Side-chain requirements of an antibody Fv directed at a YhbY family protein

The target is a YhbY family RNA-binding protein from Gammaproteobacteria, represented by this sequence: MNLTEKHKKQLRKLGHSLKPVVIIAGQGLKETVIDATNEALDAHELIKIRLRAGDRDERKQILESLTEQTAATLVGQIGFTALLFRRNRKKPKIDFAKRS

The starting binder is an antibody Fv: VH: EVQLQQSGAELVKPGASVKLSCTASGFTSTIRRMHWVKQRPEKGLEWIGRIHLEEIDSKYDPKFQDKATITADTSSNTAYLQLSSLTSEDTAVYYCAGQGSGALAYWGQGTTLTVSS VL: DIQMTQSPASLSASVGETVTITCRASGNVFALLAWYQQKQGKSPQLLVYNTDSLADGVPSRFSGSGSGTQYSLKINSLQPEDFGSYYCQHLIIFPYTFGGGTKLEIK

Predicted structure:
């Protein structure tokens, strides 16, 4: 799904106070991490991931692989955290700003 | 199903250049990165580099940086590997491979390059 | 650059045996590690990605494991079609290097 920059800004604001629900450390992107990420995205649409290991380039590659494998959108990244979004078309959770 | 079709075998002289091609068909929208891999007869697989097809952004193993140029034509779903200043060390089979699920999931049939005086 | 050291370089085994092939990386690859099978005269084929996820159509007698810098491919109850060469590859940082390969031959 291709989000507008306005929607990404809204999601970053909503996600600021979220607690990480998936933590990626030295274990990396094993199947259990992918499964946990998919479950969290289905439940919440917008989730925070914490990376506890890797340099800047390694974390970028880990996030790129994770978003590709979960079909999520990277909404924002600050240091060791990232926000991922995936719309649950059957049970939408997040209401984007209303318009007149 | 994704299929990768590579260009035919090449016999070239030392010092020449060659351009190999790899065309994707099937569910090609799932392939965003195309890789090139070298295999010499008595050696294993060597990663040459990768191109990001939509952004036309190439990355290389440093040892191939001055030997190989990877390009693509997104309108035809084709990636290219150009090899310059050919020597006998360049005699090998060259594979293209499409990236999926964090690995090289789709492989072409390979192109044999022979560099002979 | 991350170097992949694959062992053994060659292995002889009988049908029905269980074998293990290992790859050691010079740095953490964060489970972004794949295993490929190459039968003689053929292109490589993906067996395992993300350390322990089987590619479509790969029999369950294949399994991958590992973390950090040490990874393994296990083949239970070898079948005649399993003989060939095996390679690991990491995909964490450029260059995405392969291991040196393991040639699995019939005893």
């Amino acid at each position: 799904m291709n989000l507008t920059e306005k929607h990404k800004k809204q999601l970053r604001k909503l996600g600021h106070s979220l607690k990480p629900v998936v933590i990626i450390a030295g274990q990396g992107l094993k199947e259990t991490v992918i499964d946990a990420t998919n479950e969290a995205l289905d439940a919440h649409e917008l989730i925070k991931i914490r990376l506890r290991a890797g340099d800047r380039d390694e974390r970028k590659q880990i996030l790129e692989s994770l978003t590709e494998q979960t079909a999520a959108t990277l909404v924002g990244q600050i240091g060791f955290t990232a926000l991922l979004f995936r719309r649950n078309r059957k049970k939408p959770k997040i209401d984007f700003a209303k318009r007149s | 199903e994704v299929q990768l079709q590579q260009s035919g075998a090449e016999l070239v002289k030392p010092g020449a250049s060659v351009k190999l091609s790899c065309t994707a068909s099937g569910f090609t929208s799932t392939i965003r990165r195309m890789h090139w891999v070298k295999q010499r007869p008595e050696k294993g697989l060597e990663w040459i580099g990768r191109i990001h097809l939509e952004e036309i952004d190439s990355k290389y193993d440093p040892k191939f940086q001055d030997k190989a140029t990877i390009t693509a034509d997104t309108s035809s779903n084709t990636a290219y590997l150009q090899l310059s200043s050919l020597t006998s060390e360049d005699t090998a089979v060259y594979y293209c491979a499409g990236q999926g699920s964090g690995a090289l999931a789709y492989w072409g049939q390979g192109t044999t390059l022979t560099v002979s005086s | 650059d991350i170097q992949m050291t694959q062992s053994p370089a060659s292995l002889s085994a009988s049908v029905g045996e269980t074998v293990t092939i290992t790859c050691r990386a010079s740095g953490n690859v964060f489970a972004l590690l794949a295993w490929y099978q190459q039968k003689q005269g053929k292109s490589p084929q993906l067996l395992v990605y993300n350390t322990d996820s089987l590619a479509d159509g790969v029999p369950s007698r294949f399994s991958g494991s590992g973390s950090g810098t040490q990874y393994s491919l296990k083949i239970n109850s070898l079948q005649p079609e399993d003989f060939g060469s095996y390679y690991c590859q990491h995909l964490i940082i450029f260059p995405y290097t392969f291991g040196g390969g393991t040639k699995l031959e019939i005893k």

Binder residues are marked HC (heavy chain) or LC (light chain), and unmarked residues belong to the target. Numbering is sequential along each chain. The site includes a loop from Gln27 to Lys30, helical Glu31 and Ile34, a loop at Ala53 and Gly54, and a helical stretch from Glu58 to Thr70. It mixes nonpolar residues, such as Leu29 and Ile62, with glutamates and glutamines.

Initially, LC Phe30 in CDR-L1 shares a backbone hydrogen bond with Leu29 and lies against Ala53, Gly54, Glu58 and Ile62. CDR-L3 meets the helical stretch, LC Asn50 hydrogen-bonds to Gln69, and HC Arg33 forms a salt bridge with Glu68. All structures and effects on binding are computed, not measured, with each verdict resting on how a structure prediction model rates the interface.

1. The edit is LC I92V, and the predicted effect is strongly negative. LC Ile92, in CDR-L3, rests against Glu58, Gln61 and Ile62. Valine is one carbon smaller and may cover this surface less well, but the variant cannot be placed reliably, so its contacts are unknown. The starting design is retained.

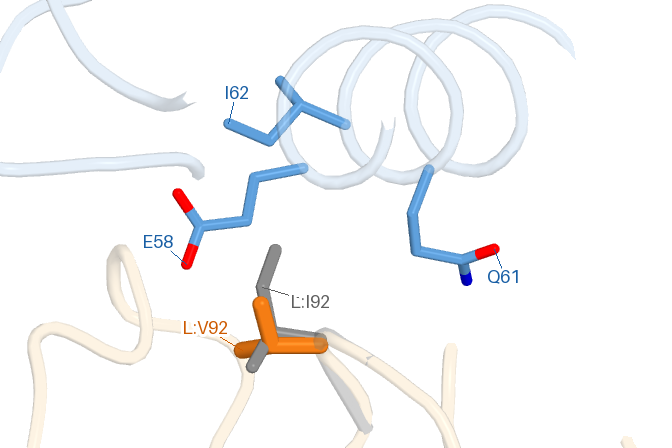
LC I92V is laid onto the earlier pose, with the old side chain gray, the new one orange, and target residues Glu58, Gln61 and Ile62 blue. These views use one predicted model apiece and draw its polar contacts as dashes; the description keeps to bonds found in a majority of the models.

2. LC L32I, in CDR-L1, is expected to hurt. Leucine contacts Leu29, whereas isoleucine reaches both Leu29 and Ile62. The added contact does not explain the decline, although the same bulk in a different shape may fit less comfortably. The edit is dropped.

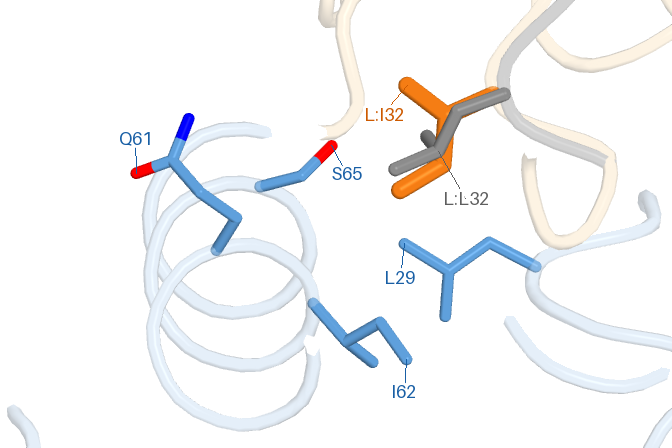
LC L32I is shown with Leu29, Gln61, Ile62 and Ser65.

3. LC S53P/I92V is inferior by the score to the starting design. In CDR-L2, proline loses the faint contact of LC Ser53 with Glu31. LC Val92 only grazes Gln61, where isoleucine lies against Glu58, Gln61 and Ile62. This agrees with valine being too short, though the contacts leave unclear why the pair suffers less than valine alone. Neither edit is kept.

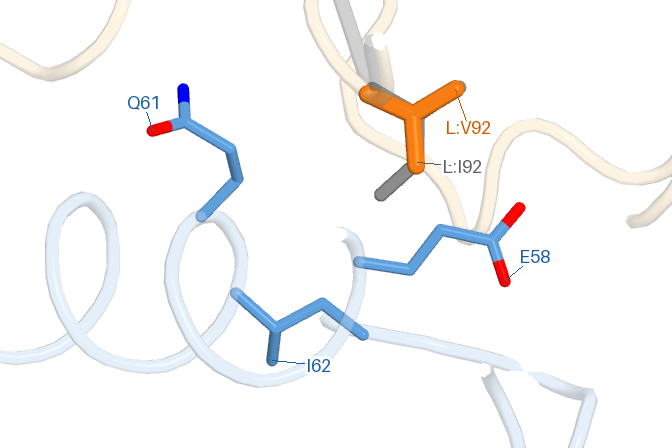
LC I92V is shown with Glu58, Gln61 and Ile62.

4. For LC F30R, the predicted effect is strongly negative, and the edit is discarded. The original ring spans Ala53, Gly54, Glu58 and Ile62, while the arginine variant yields no dependable arrangement. Despite the nearby glutamate, this patch probably suits a flat, nonpolar ring better than a flexible cation.

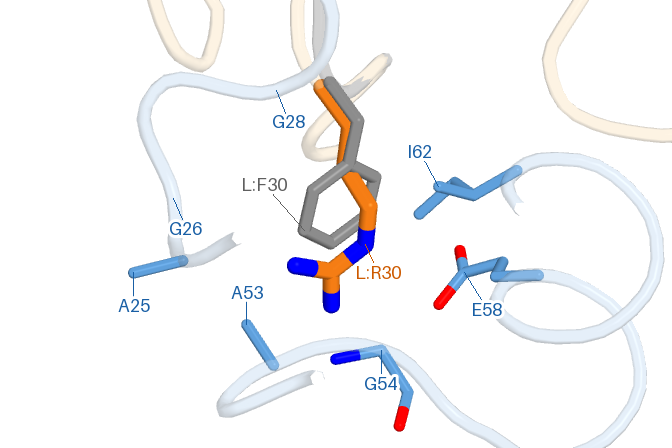
LC F30R is laid onto the earlier pose among residues including Ala53, Gly54, Glu58 and Ile62.

5. LC L32V is expected to help and gives the best design so far. Valine preserves the contact with Leu29, while HC Arg33 gains packing against Glu68, as does LC Thr51 against Lys30. Since isoleucine is also branched near the backbone and fares worse, smaller size is the likelier advantage, perhaps letting the surrounding loops settle closer.

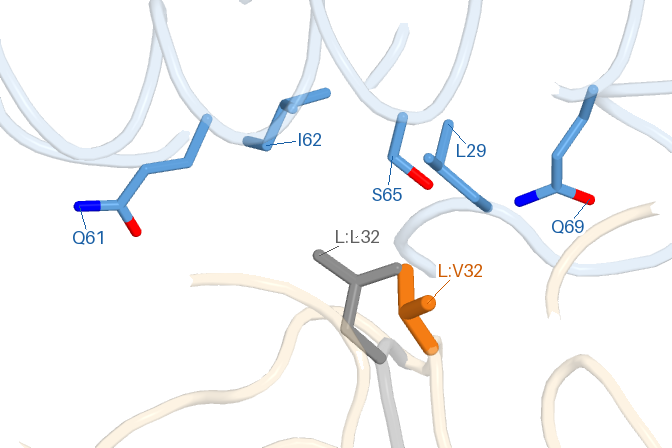
LC L32V appears beside Leu29, Gln61, Ile62, Ser65 and Gln69.

6. The pair HC G100K/LC I92F is superior by the score, and both edits are carried forward. HC position 100, in CDR-H3, has no lasting target contact before or after. LC Phe92 keeps the contacts with Gln61 and Ile62 and adds Ser65, to which its backbone also hydrogen-bonds. Elsewhere, HC Arg50 gains a salt bridge with Glu68, HC Arg33 bonds to the Glu68 backbone, and the HC Gly102 backbone bonds to Gln69. Hydrogen bonds from LC Asn50 to Gln69 and LC Gly66 to Lys30 disappear. The ring is a plausible contributor, but this trial cannot divide the credit.

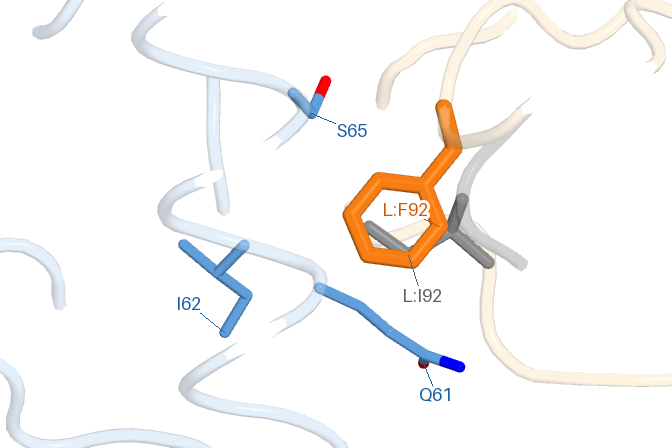
LC I92F is shown against Gln61, Ile62 and Ser65.

7. LC F92T has a negative predicted effect. Threonine touches and hydrogen-bonds to Gln61 but gives up Ile62 and Ser65, and LC Phe30 loses Gly54. New hydrogen bonds, here and elsewhere, apparently do not replace the ring's broad coverage of the helix. Phenylalanine stays.

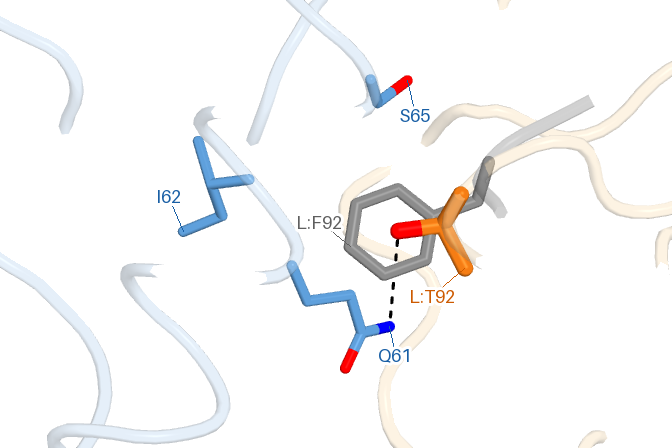
LC F92T is shown with Gln61, Ile62 and Ser65.

8. With HC E55D, in CDR-H2, the prediction is essentially unchanged. Either acid only brushes Met1 and Asn2, so shortening the side chain probably disturbs little. LC Asn50 regains its bond to Gln69 without evident benefit, and the edit is not adopted.

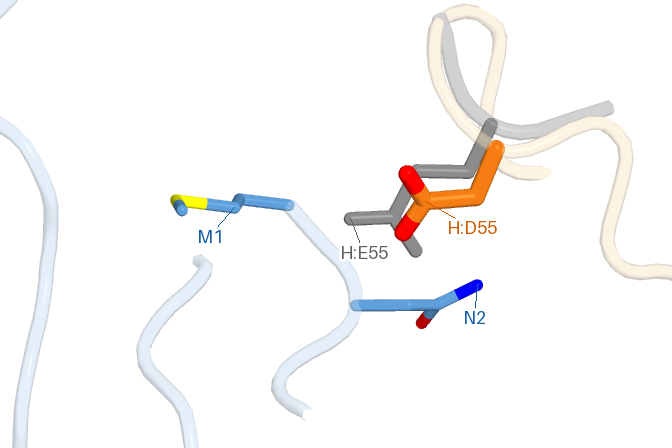
HC E55D appears near Met1 and Asn2.

9. HC I56G is expected neither to help nor to hurt. Neither residue at this CDR-H2 position engages the target consistently, which may explain why removing the side chain is tolerated, even though LC Ala31 loses touch with Lys30. Isoleucine is retained.

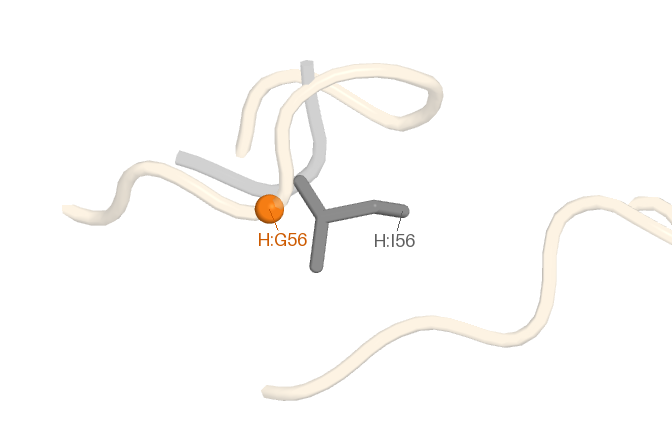
HC I56G is shown with no target residue close enough to draw.

10. LC F94Y, in CDR-L3, scores about level with the best design so far and is set aside. Tyrosine loses the marginal contact of phenylalanine with Glu68. HC Arg50 loses its salt bridge to that glutamate and HC Arg33 its bond to the Glu68 backbone, but HC Arg32 forms a new salt bridge there. One arginine may compensate for another.

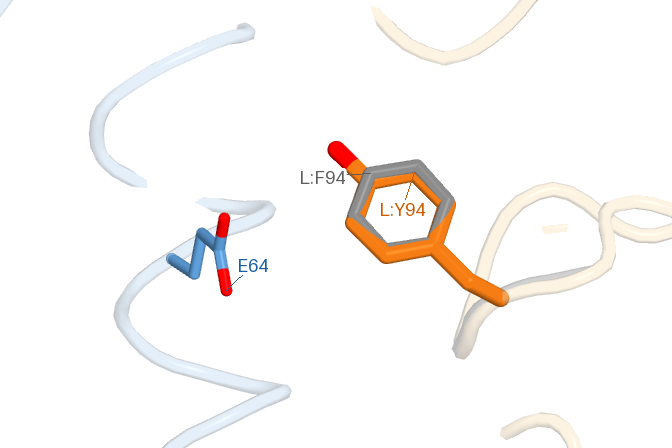
LC F94Y is shown near Glu64, with the old binder laid onto the new pose.

11. LC F92W is far inferior by the score and is rejected. Tryptophan still covers Gln61, Ile62 and Ser65, reaches Leu29, and hydrogen-bonds to Gln61, but the backbone bond to Ser65 is gone. LC Phe30 also loses its backbone bond with Leu29 and its packing against Gly54 and Ile62, touching Gly28 instead. The larger ring seems to displace an important neighbour.

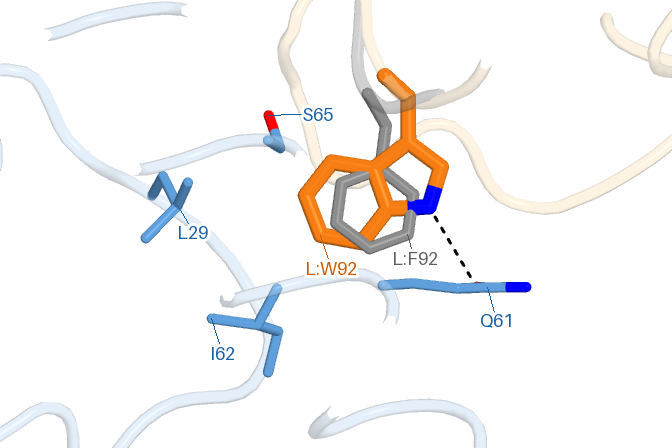
LC F92W is shown among Leu29, Gln61, Ile62 and Ser65.

12. The predicted effect of LC N50W, in CDR-L2, is neutral. Asparagine contacts Lys30, and tryptophan extends this to Glu31 and Ile34. However, HC Gly102 loses its bond to Gln69, LC Tyr49 its contact with Glu31, and LC Asp52 its contact with Lys30. Gains and losses may cancel, and asparagine remains.

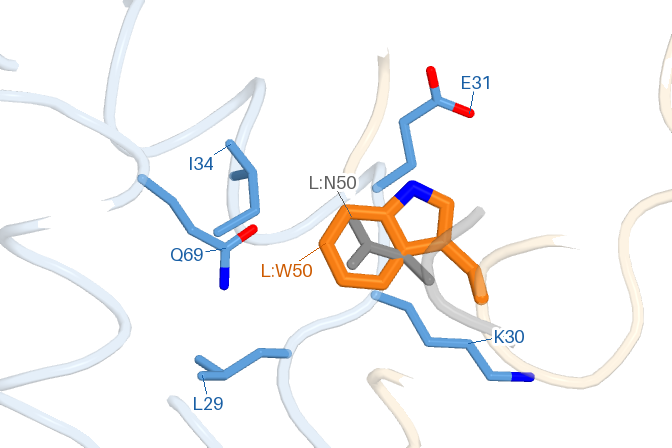
LC N50W appears with Leu29, Lys30, Glu31, Ile34 and Gln69.

13. LC A31W, in CDR-L1, is expected to hurt and is not kept. Alanine sits against Gly28 and Lys30. Tryptophan exchanges Gly28 for Gln27, whose backbone it hydrogen-bonds, while LC Asp52 loses contact with Lys30. A small residue may fit this target loop more closely, although the contacts do not settle the cause.

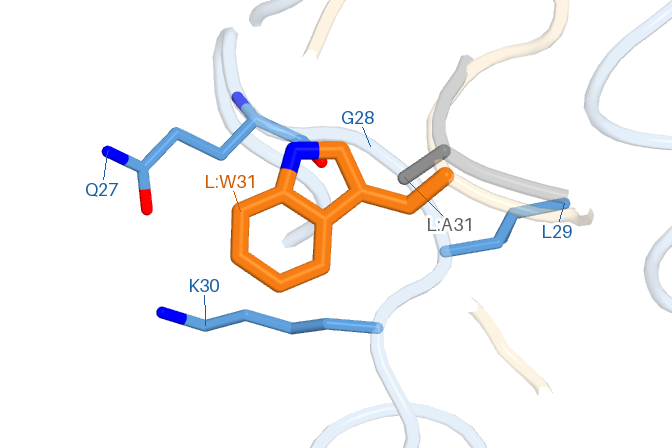
LC A31W is shown beside Gln27, Gly28, Leu29 and Lys30.

14. LC Y96F makes no appreciable difference to the score. Both rings at this CDR-L3 position make only glancing contact with Glu68, suggesting that the hydroxyl contributes little in this design. Tyrosine is left in place.

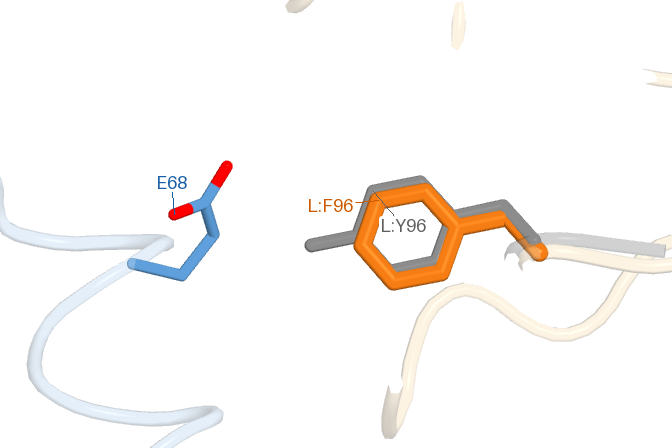
LC Y96F is shown near Glu68.

15. For HC S101F, in CDR-H3, the predicted effect is negative. Serine lightly touches Ile34 and Gln69, whereas phenylalanine only skims Gln69. LC Asn50 trades its Lys30 contact for a bond to Gln69. The ring apparently adds nonpolar bulk without finding a surface to cover, and serine stays.

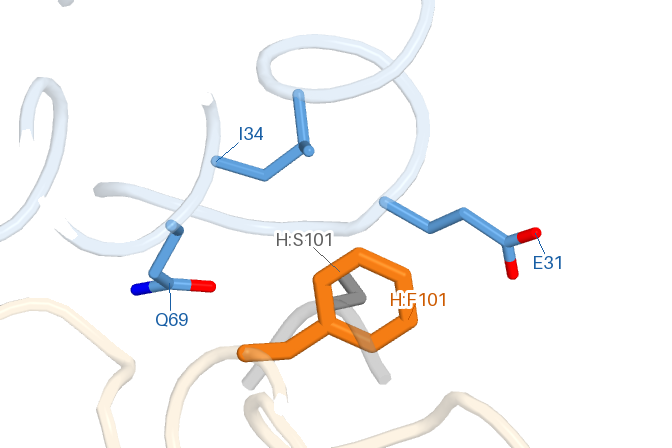
HC S101F appears with Glu31, Ile34 and Gln69.

16. HC G102L, also in CDR-H3, has a positive predicted effect and joins the best design so far. Glycine offers a backbone bond to Gln69, while leucine instead lies against Ile34 and Gln69. HC Arg33 now touches Gln69 and bonds to its backbone, and HC Gln99 also hydrogen-bonds to Gln69. The nonpolar packing and new polar contacts plausibly outweigh the Lys30 contacts lost by LC Ala31 and LC Asp52.

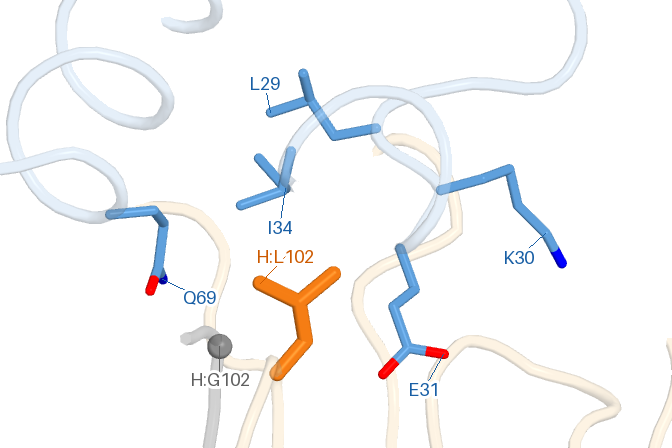
HC G102L is shown with Leu29, Lys30, Glu31, Ile34 and Gln69.

17. HC H52V/LC F92I is inferior by the score, and neither edit is adopted. In CDR-H2, valine loses the slight contact of HC His52 with Ala71. LC Ile92 retains the packing and backbone bond at Ser65 but lacks the ring's contacts with Leu29, Gln61 and Ile62. The LC Leu91 backbone also loses a bond to Gln69. Reduced coverage is a reasonable explanation, but the heavy-chain edit may contribute.

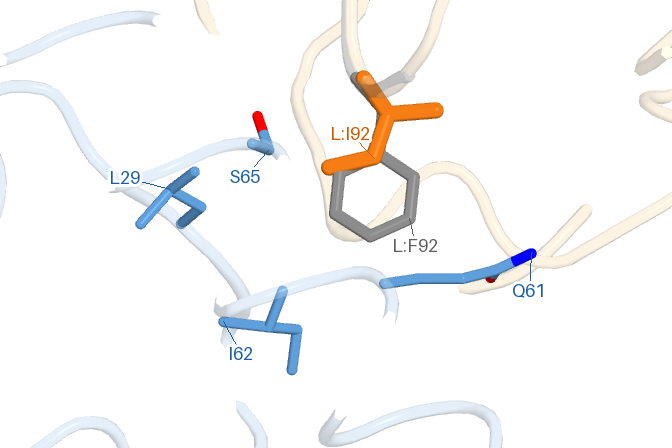
LC F92I is shown among Leu29, Gln61, Ile62 and Ser65.

The overall best design comes from trial 16 and is far superior by the score to the start. It carries HC G100K/G102L and LC L32V/I92F: VH: EVQLQQSGAELVKPGASVKLSCTASGFTSTIRRMHWVKQRPEKGLEWIGRIHLEEIDSKYDPKFQDKATITADTSSNTAYLQLSSLTSEDTAVYYCAGQKSLALAYWGQGTTLTVSS VL: DIQMTQSPASLSASVGETVTITCRASGNVFAVLAWYQQKQGKSPQLLVYNTDSLADGVPSRFSGSGSGTQYSLKINSLQPEDFGSYYCQHLFIFPYTFGGGTKLEIK

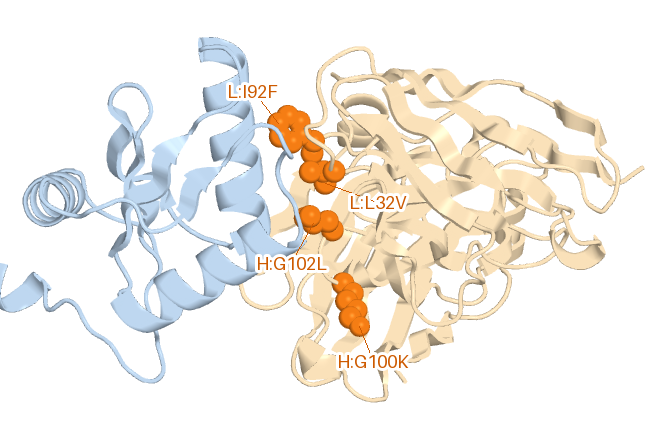
The final complex shows the target in pale blue and the binder in pale orange, with side chains that differ from the start as orange spheres.

The predictions favor a closely fitted nonpolar centre over Leu29 and Ile62. LC position 30 suits phenylalanine, with its backbone bond to Leu29 intact, and LC position 32 suits valine over leucine or isoleucine. At LC position 92, phenylalanine spans Leu29, Gln61, Ile62 and Ser65, where smaller residues appear to cover too little and tryptophan to crowd its neighbour. Leucine at HC position 102 extends the packing to Ile34 and Gln69. HC Lys100 has no demonstrated role of its own.

Around this centre, the favored model supplies complementary charges and hydrogen bonds. HC Arg33 and HC Arg50 pair with Glu68, HC Glu55 with Arg89, and LC Asp52 with Lys30. HC Gln99, LC Tyr96 and the LC Leu91 backbone bond to Gln69, while HC Ser101 and LC Tyr49 bond to Glu31. Most of these polar contacts are not tested individually.

The predictions disfavor arginine at LC position 30, valine, threonine or tryptophan at LC position 92, and large rings in place of LC Ala31 or HC Ser101. Extra contacts alone do not raise predicted affinity, and the favored side chains are those that fill the available surface while leaving their neighbours' main interactions in place.